Mutating a nanobody against EutN

The target is the bacterial ethanolamine utilization protein EutN.

Target sequence: MVIGRLIGSIWATNKYEELDGMKLMRVEVLTGIDAGKQIVCIDTISAGMGERVLVTTGSSAYQFVRERFQKNAPVDAVIVGIIDEDVSL

Starting nanobody, numbered sequentially along the chain: QVQLVESGGGLVQPGGSLRLSCAASGFNIRDYYMTWVRQAPGKGPEWIAVITDRGLVLRTDSTKGRFTISRDNAKNTLYLQMTSLKPEDTALYYCAKIRHSPGQSSYRGPGTQVTVSS

Folding the sequences together gives this model.
Amino acid sequence: MVIGRLIGSIWATNKYEELDGMKLMRVEVLTGIDAGKQIVCIDTISAGMGERVLVTTGSSAYQFVRERFQKNAPVDAVIVGIIDEDVSL
Amino acid sequence: QVQLVESGGGLVQPGGSLRLSCAASGFNIRDYYMTWVRQAPGKGPEWIAVITDRGLVLRTDSTKGRFTISRDNAKNTLYLQMTSLKPEDTALYYCAKIRHSPGQSSYRGPGTQVTVSS
Repeated sequence: MVIGRLIGSIWATNKYEELDGMKLMRVEVLTGIDAGKQIVCIDTISAGMGERVLVTTGSSAYQFVRERFQKNAPVDAVIVGIIDEDVSL
Repeated sequence: QVQLVESGGGLVQPGGSLRLSCAASGFNIRDYYMTWVRQAPGKGPEWIAVITDRGLVLRTDSTKGRFTISRDNAKNTLYLQMTSLKPEDTALYYCAKIRHSPGQSSYRGPGTQVTVSS
């Protein structure tokens, strides 16, 4: 799991049906060895531009989407929550 | 309102076990994603585990399954069971609720110190 910042959306020509109702978002990693890198995340919670987000990755991302939406989507990273700016880290 | 109060930290020897508690008030933990975060001296925050409103557990790989998040909705209390503790687990541990739906807000507790040393 990583903390990131939502920095944009990703335009897709063809959306997967398994991702219907989900957005592809670009997230900048804020902490850890990958800080400063950008990752592609599924947003299921409509996070706002510039918000700090908690991202689960790998098999946990598949498990989260499967549990929450009953879908087997091809996802490597999912935004699971938002950390409001007035909460210090 | 909203309050989160951690307890159960302290000094423990390597290989030991510790159970952290996070007592919540002002909201029901069953309605939120609840999480444990740790922050070691000179390092950024590390998200340890999340338990969803439906009870799904998401864990970080860095603890290699040694830590287990759980909750007791009747007591409105979140737990972190820690086993096989190592010196690198030394950190301030705090719980948080995170926003996952419209109308929610985020909050963190002040934390409890865990020190793993001989």

Nothing here is measured in a lab: both the structures and the effects of the mutations are computed predictions.

The P102R variant is predicted to bind the target worse than the starting design, our first template. Pro102, in the nanobody's CDR3 loop, has no lasting contact, whereas arginine hydrogen-bonds to the backbone of target Ser46. Elsewhere, binder Leu58 comes away from target Phe64, which may cost more than the new bond returns. The mutation is dropped.

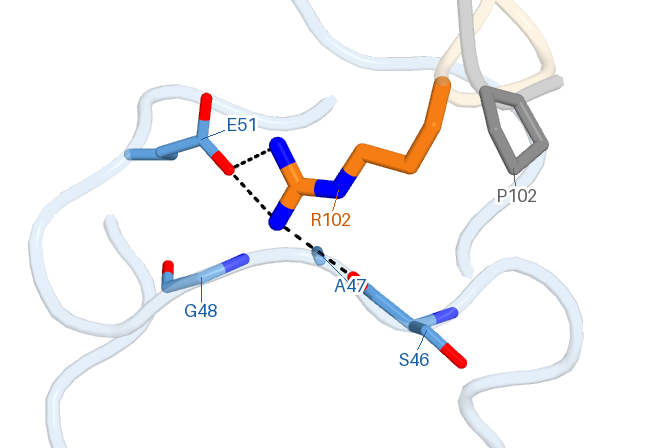
P102R beside target Ser46, Ala47, Gly48 and Glu51, with the old side chain gray, the new one orange and target residues blue. Each close-up shows one of several predicted models, with close polar atoms joined by dashes; some don't hold up in repeat predictions, and the text doesn't count them.

Our model suggests that Y33F enhances recognition of the target. In CDR1, Tyr33 rests against target Phe64 and Val80 and hydrogen-bonds to Arg68. Phenylalanine keeps the hydrophobic contacts and lies against Arg68 instead, so the site appears to suit a plain aromatic ring better than one bearing a hydroxyl. This variant becomes the template.

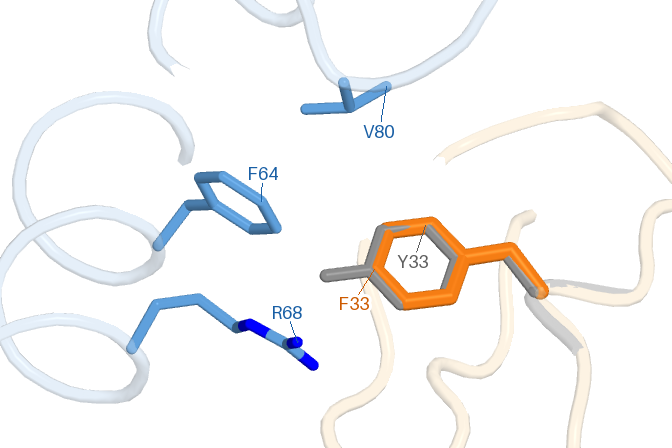
Y33F with target Phe64, Arg68 and Val80.

With F33V and L56N in place, predicted binding is much weaker than for the template. There, binder Phe33 and Leu56 both cover target Phe64. Valine removes the ring and asparagine makes position 56 polar, so either could undermine this hydrophobic patch, but the variant cannot be placed reliably enough to inspect its contacts.

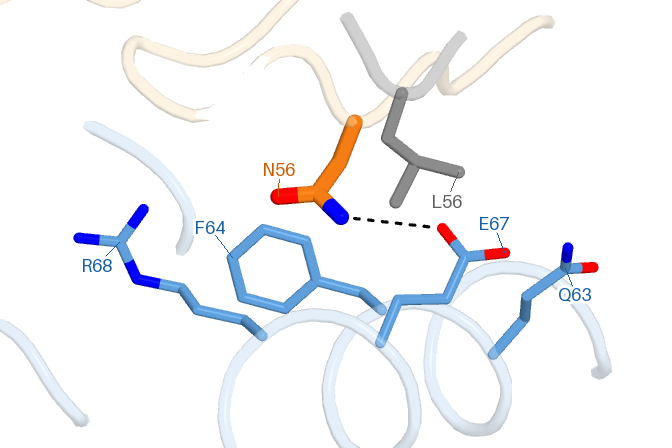
L56N with target Gln63, Phe64, Glu67 and Arg68.

The D53Y variant is expected to bind far worse. Asp53, in CDR2, forms a salt bridge with target Arg68, and with tyrosine there the model finds no convincing binding arrangement. The lost negative charge, the added bulk or both are likely responsible.

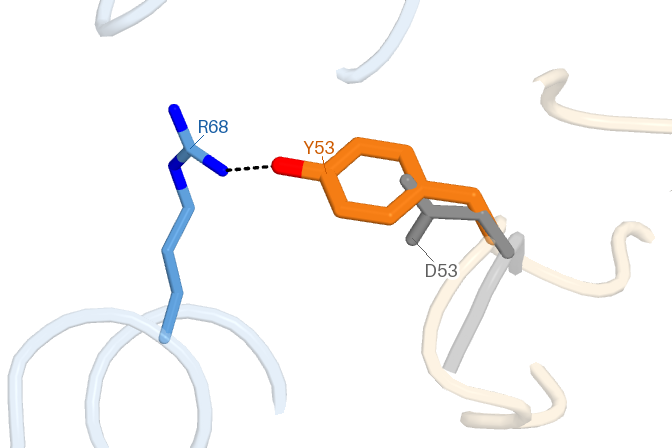
D53Y with target Arg68.

Our model suggests that H100Q and S105G together improve recognition. Both lie in CDR3. His100 grazes target Ile45, Arg68 and Val80, and glutamine grazes Ile45, Val80 and Ile82, while Gly105 gives up serine's faint contact with target Asp84. Elsewhere, binder Arg54 gains a salt bridge to target Glu67 and packing against Arg68, and binder Thr60 hydrogen-bonds to the backbone of target Met1. In exchange, binder Trp47 leaves target Leu89, and binder Ser106 loses backbone-mediated hydrogen bonds with target Ile82 and Asp84. The benefit may come from this resettling, though neither mutation can be credited alone. Both join Y33F in the template.

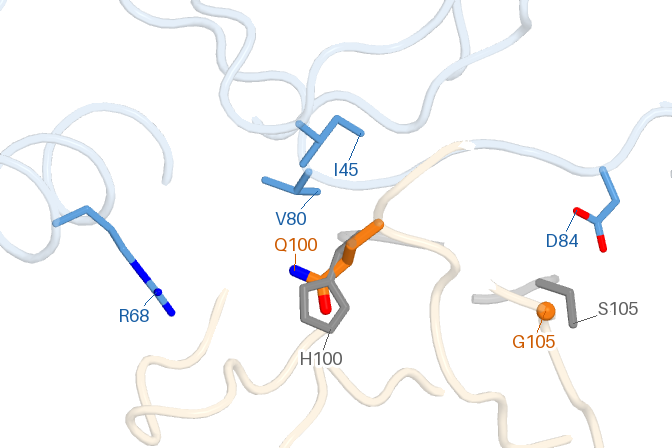
H100Q and S105G with target Ile45, Arg68, Val80 and Asp84.

With R54Y and P102N in place, modelled binding is much weaker than for the template. Tyr54 still lies against target Glu67 and Arg68, but cannot form arginine's salt bridge to Glu67. Of proline's light contacts with target Ile45, Ser46, Glu51 and Ile82, Asn102 keeps only Glu51. Binder Phe33 also slips off target Arg68 and Val80. Removing the like-charge pairing of binder Arg54 and target Arg68 apparently does not make up for these losses.

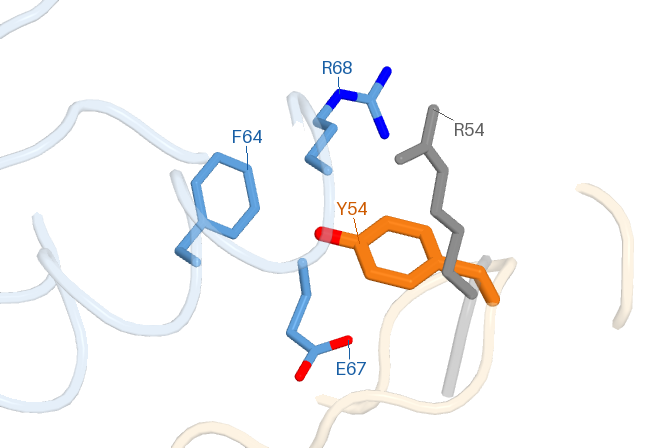
R54Y with target Phe64, Glu67 and Arg68.

The variant with P102G and G103S is predicted to bind about as well as the template. Gly102 brushes only target Ile82, position 103 has no stable contact either way, and binder Gln100 gains a hydrogen bond to the backbone of target Val80. Proline's glancing contacts thus seem dispensable here. The template is unchanged.

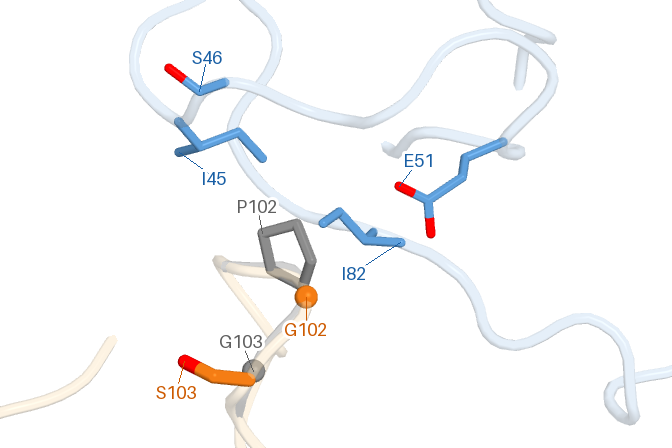
P102G and G103S with target Ile45, Ser46, Glu51 and Ile82.

Our model suggests that F33W severely hinders recognition. Tryptophan still meets target Phe64 and Val80, but no longer Arg68. Binder Thr52 and Leu58 lose their hold on target Phe64, and binder Arg54 stops packing against target Glu67. The larger ring probably displaces its CDR2 neighbours. The hydrogen bond from binder Gln100 to target Val80 appears again, without rescuing the variant.

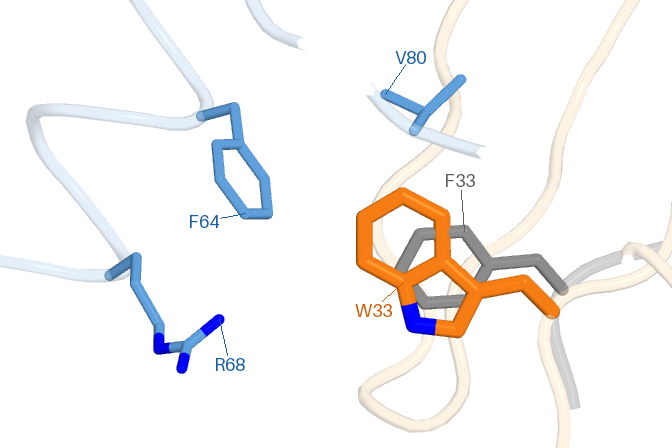
F33W with target Phe64, Arg68 and Val80.

With D53E and R99Y in place, computed binding is far weaker than for the template. Glu53 preserves the salt bridge to target Arg68. In CDR3, Tyr99 keeps the main-chain hydrogen bond with target Ile82, but loses arginine's packing on that residue and its salt bridges to target Glu51 and Asp84. Leaving these acids without their partner is a plausible cause, although the longer side chain at binder position 53 may also contribute.

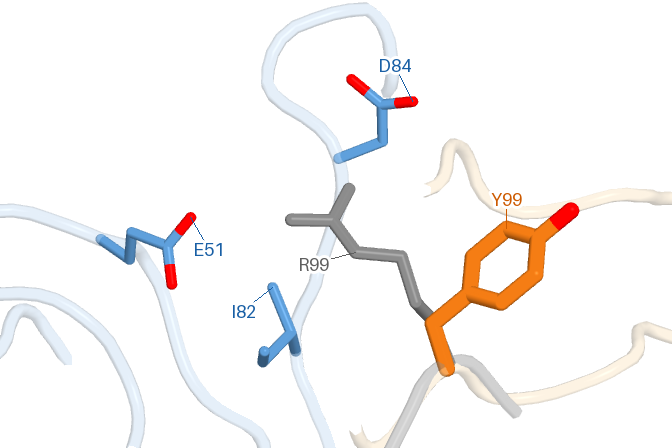
R99Y with target Glu51, Ile82 and Asp84.

The variant with L56I and S106R is predicted to bind much worse. Arg106 replaces serine's hydrogen bond to target Asp84 with packing and salt bridges to Asp84 and Asp86. However, Leu56 lies against target Gln63 and Phe64, whereas isoleucine, branched nearer the backbone, meets Glu67 instead. Binder Arg54 loses its salt bridge to that glutamate. The new charge pairs apparently cannot offset the disturbance along the target helix.

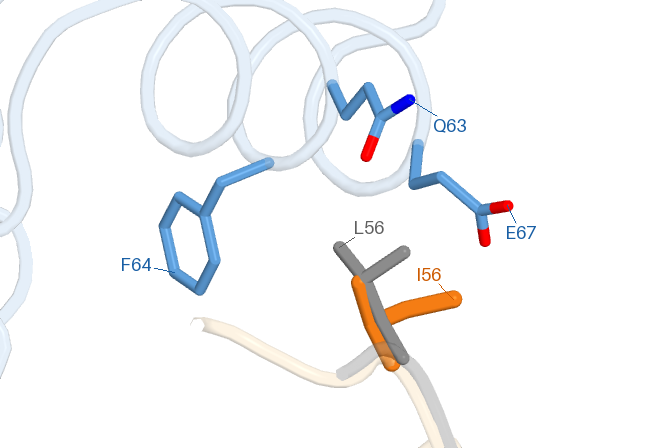
L56I with target Gln63, Phe64 and Glu67.

Our model suggests that R99K with Q100D hinders recognition. Lys99 retains the contacts with target Ile82 and Asp84 but misses Glu51, perhaps because its amine cannot span both acids as arginine's broad tip does. Asp100 grazes only target Ile45, losing glutamine's light touch on Val80 and Ile82. Either change could account for the decline.

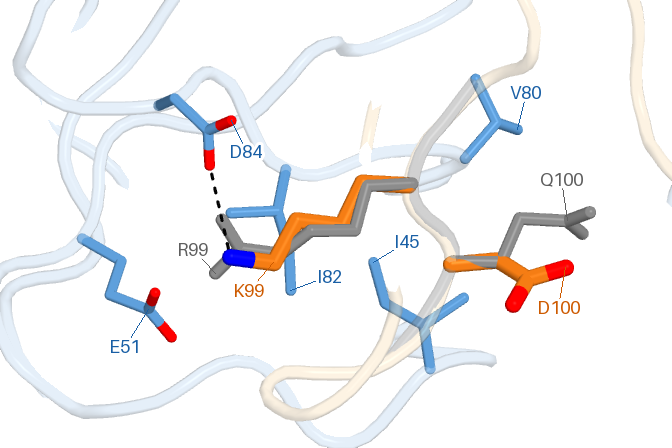
R99K and Q100D with target Ile45, Glu51, Val80, Ile82 and Asp84.

With F33W and P102T in place, binding is expected to be much weaker than for the template. Thr102 hydrogen-bonds to target Glu51, which proline only brushes, but Trp33 again loses target Arg68. Binder Thr52 leaves target Phe64, and the salt bridges from binder Asp53 and Arg54 break. Since F33W alone is also very damaging, tryptophan is the likely cause.

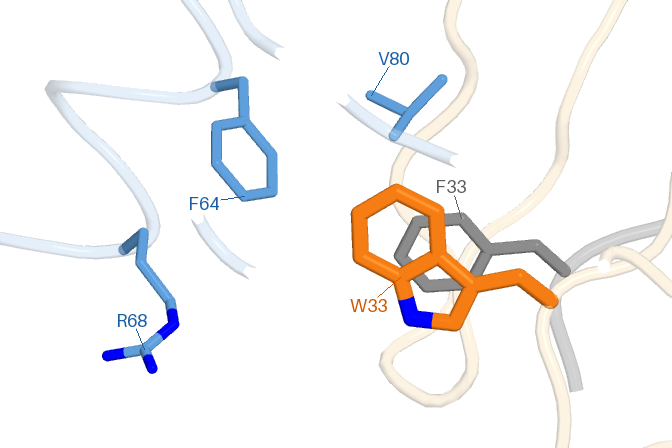
F33W with target Phe64, Arg68 and Val80.

The variant with R54D and L58H is predicted to bind far worse. No dependable complex emerges, so we can reason only from the template. Aspartate would put a negative charge where Arg54 pairs with target Glu67, and histidine would put a polar ring where Leu58 nestles among target Thr56, Ser60 and Phe64.

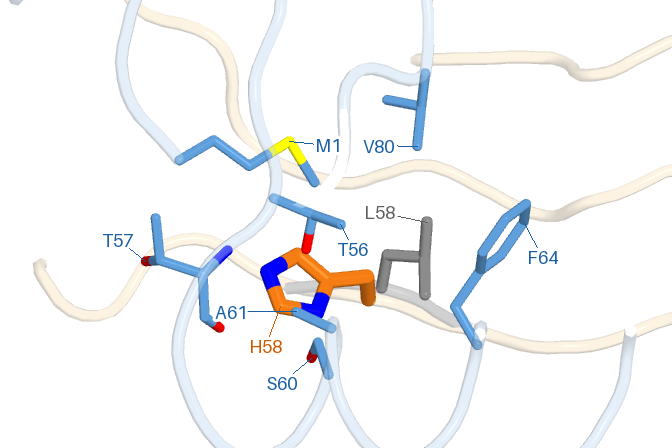
L58H, overlaid on the template's pose, with target residues including Thr56, Ser60 and Phe64.

Our model suggests that I98P with R99W greatly impairs recognition. This variant's placement is also too uncertain for its contacts to be read. Tryptophan cannot replace the salt bridges of binder Arg99. Binder Ile98 only skims target Leu54, Val80 and Gly81, but proline there might distort the adjacent backbone, which hydrogen-bonds to target Ile82.

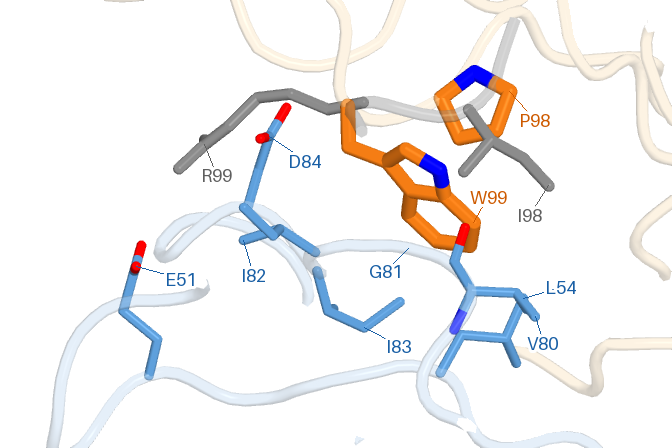
I98P and R99W, overlaid on the template's pose, with target residues including Glu51, Leu54, Ile82 and Asp84.

With T52I and R59Q in place, predicted binding is much weaker than for the template. The direct contacts explain little: Ile52 meets target Phe64 as threonine does, and Gln59 still brushes target Met1, though no longer Ser60. Binder Phe33 loses target Val80, binder Arg54 stops packing against target Glu67, and binder Leu58 gains target Met1, suggesting a shifted fit.

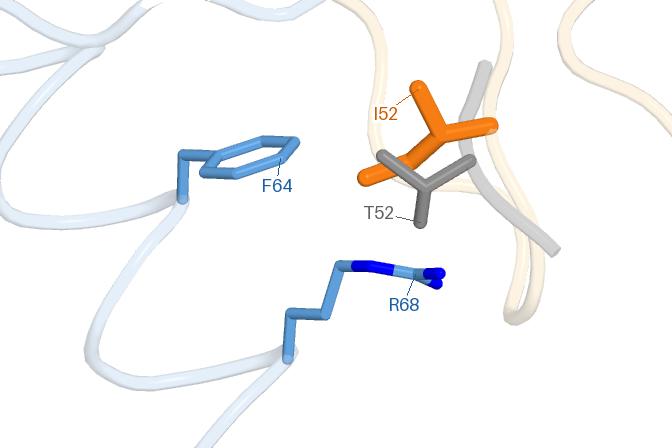
T52I with target Phe64 and Arg68.

The variant with P102R and G103D is predicted to bind better. Arg102 settles against target Gly48 and Glu51, where proline makes only glancing contacts, while position 103 still has no steady partner. P102R alone is unfavorable in the starting design, so the difference may lie in the neighbouring aspartate, the mutations already in the template, or both. The pair is kept.

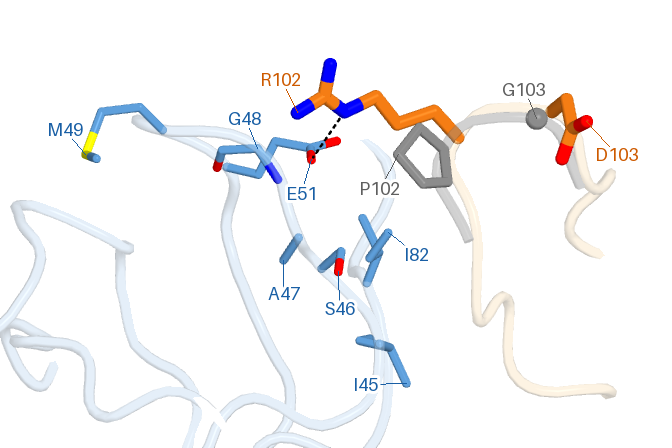
P102R and G103D with target residues including Ser46, Gly48, Glu51 and Ile82.

This last variant is the best design overall. It carries Y33F, H100Q, P102R, G103D and S105G, and is predicted to bind far better than the starting nanobody, with a confidently modelled interface.

Final sequence: QVQLVESGGGLVQPGGSLRLSCAASGFNIRDYFMTWVRQAPGKGPEWIAVITDRGLVLRTDSTKGRFTISRDNAKNTLYLQMTSLKPEDTALYYCAKIRQSRDQGSYRGPGTQVTVSS

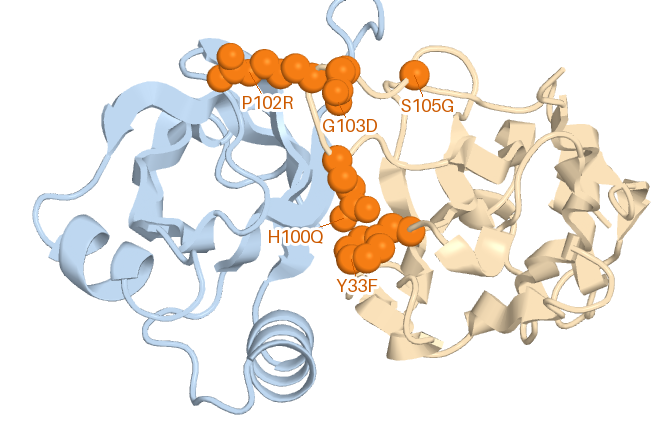
The whole final complex, with the target pale blue, the binder pale orange and side chains that differ from the start as orange spheres.

The predictions favor a binder that fits closely around Phe64 on the target helix. Phenylalanine is the best residue tried at binder position 33, with Thr52, Leu56 and Leu58 completing the cluster. Beside it, they favor an acid at binder position 53 for target Arg68 and arginine at 54 for target Glu67. In CDR3 they favor Arg99, which bridges target Glu51 and Asp84 while its backbone pairs with Ile82. Framework Trp47 covers target Ile3, Leu54 and Ile83, though no variant tests it.

The room for change lies mainly at the lightly engaged CDR3 positions 100, 102, 103 and 105, where the result can depend on the combination. The predictions argue against tryptophan at binder position 33 and tyrosine at 53 and, less certainly because those mutations come in pairs, against reshaping the CDR2 packing or removing the positive charges at 54 and 99. Above all, they disfavor gaining a hydrogen bond or salt bridge at the expense of the packing around target Phe64.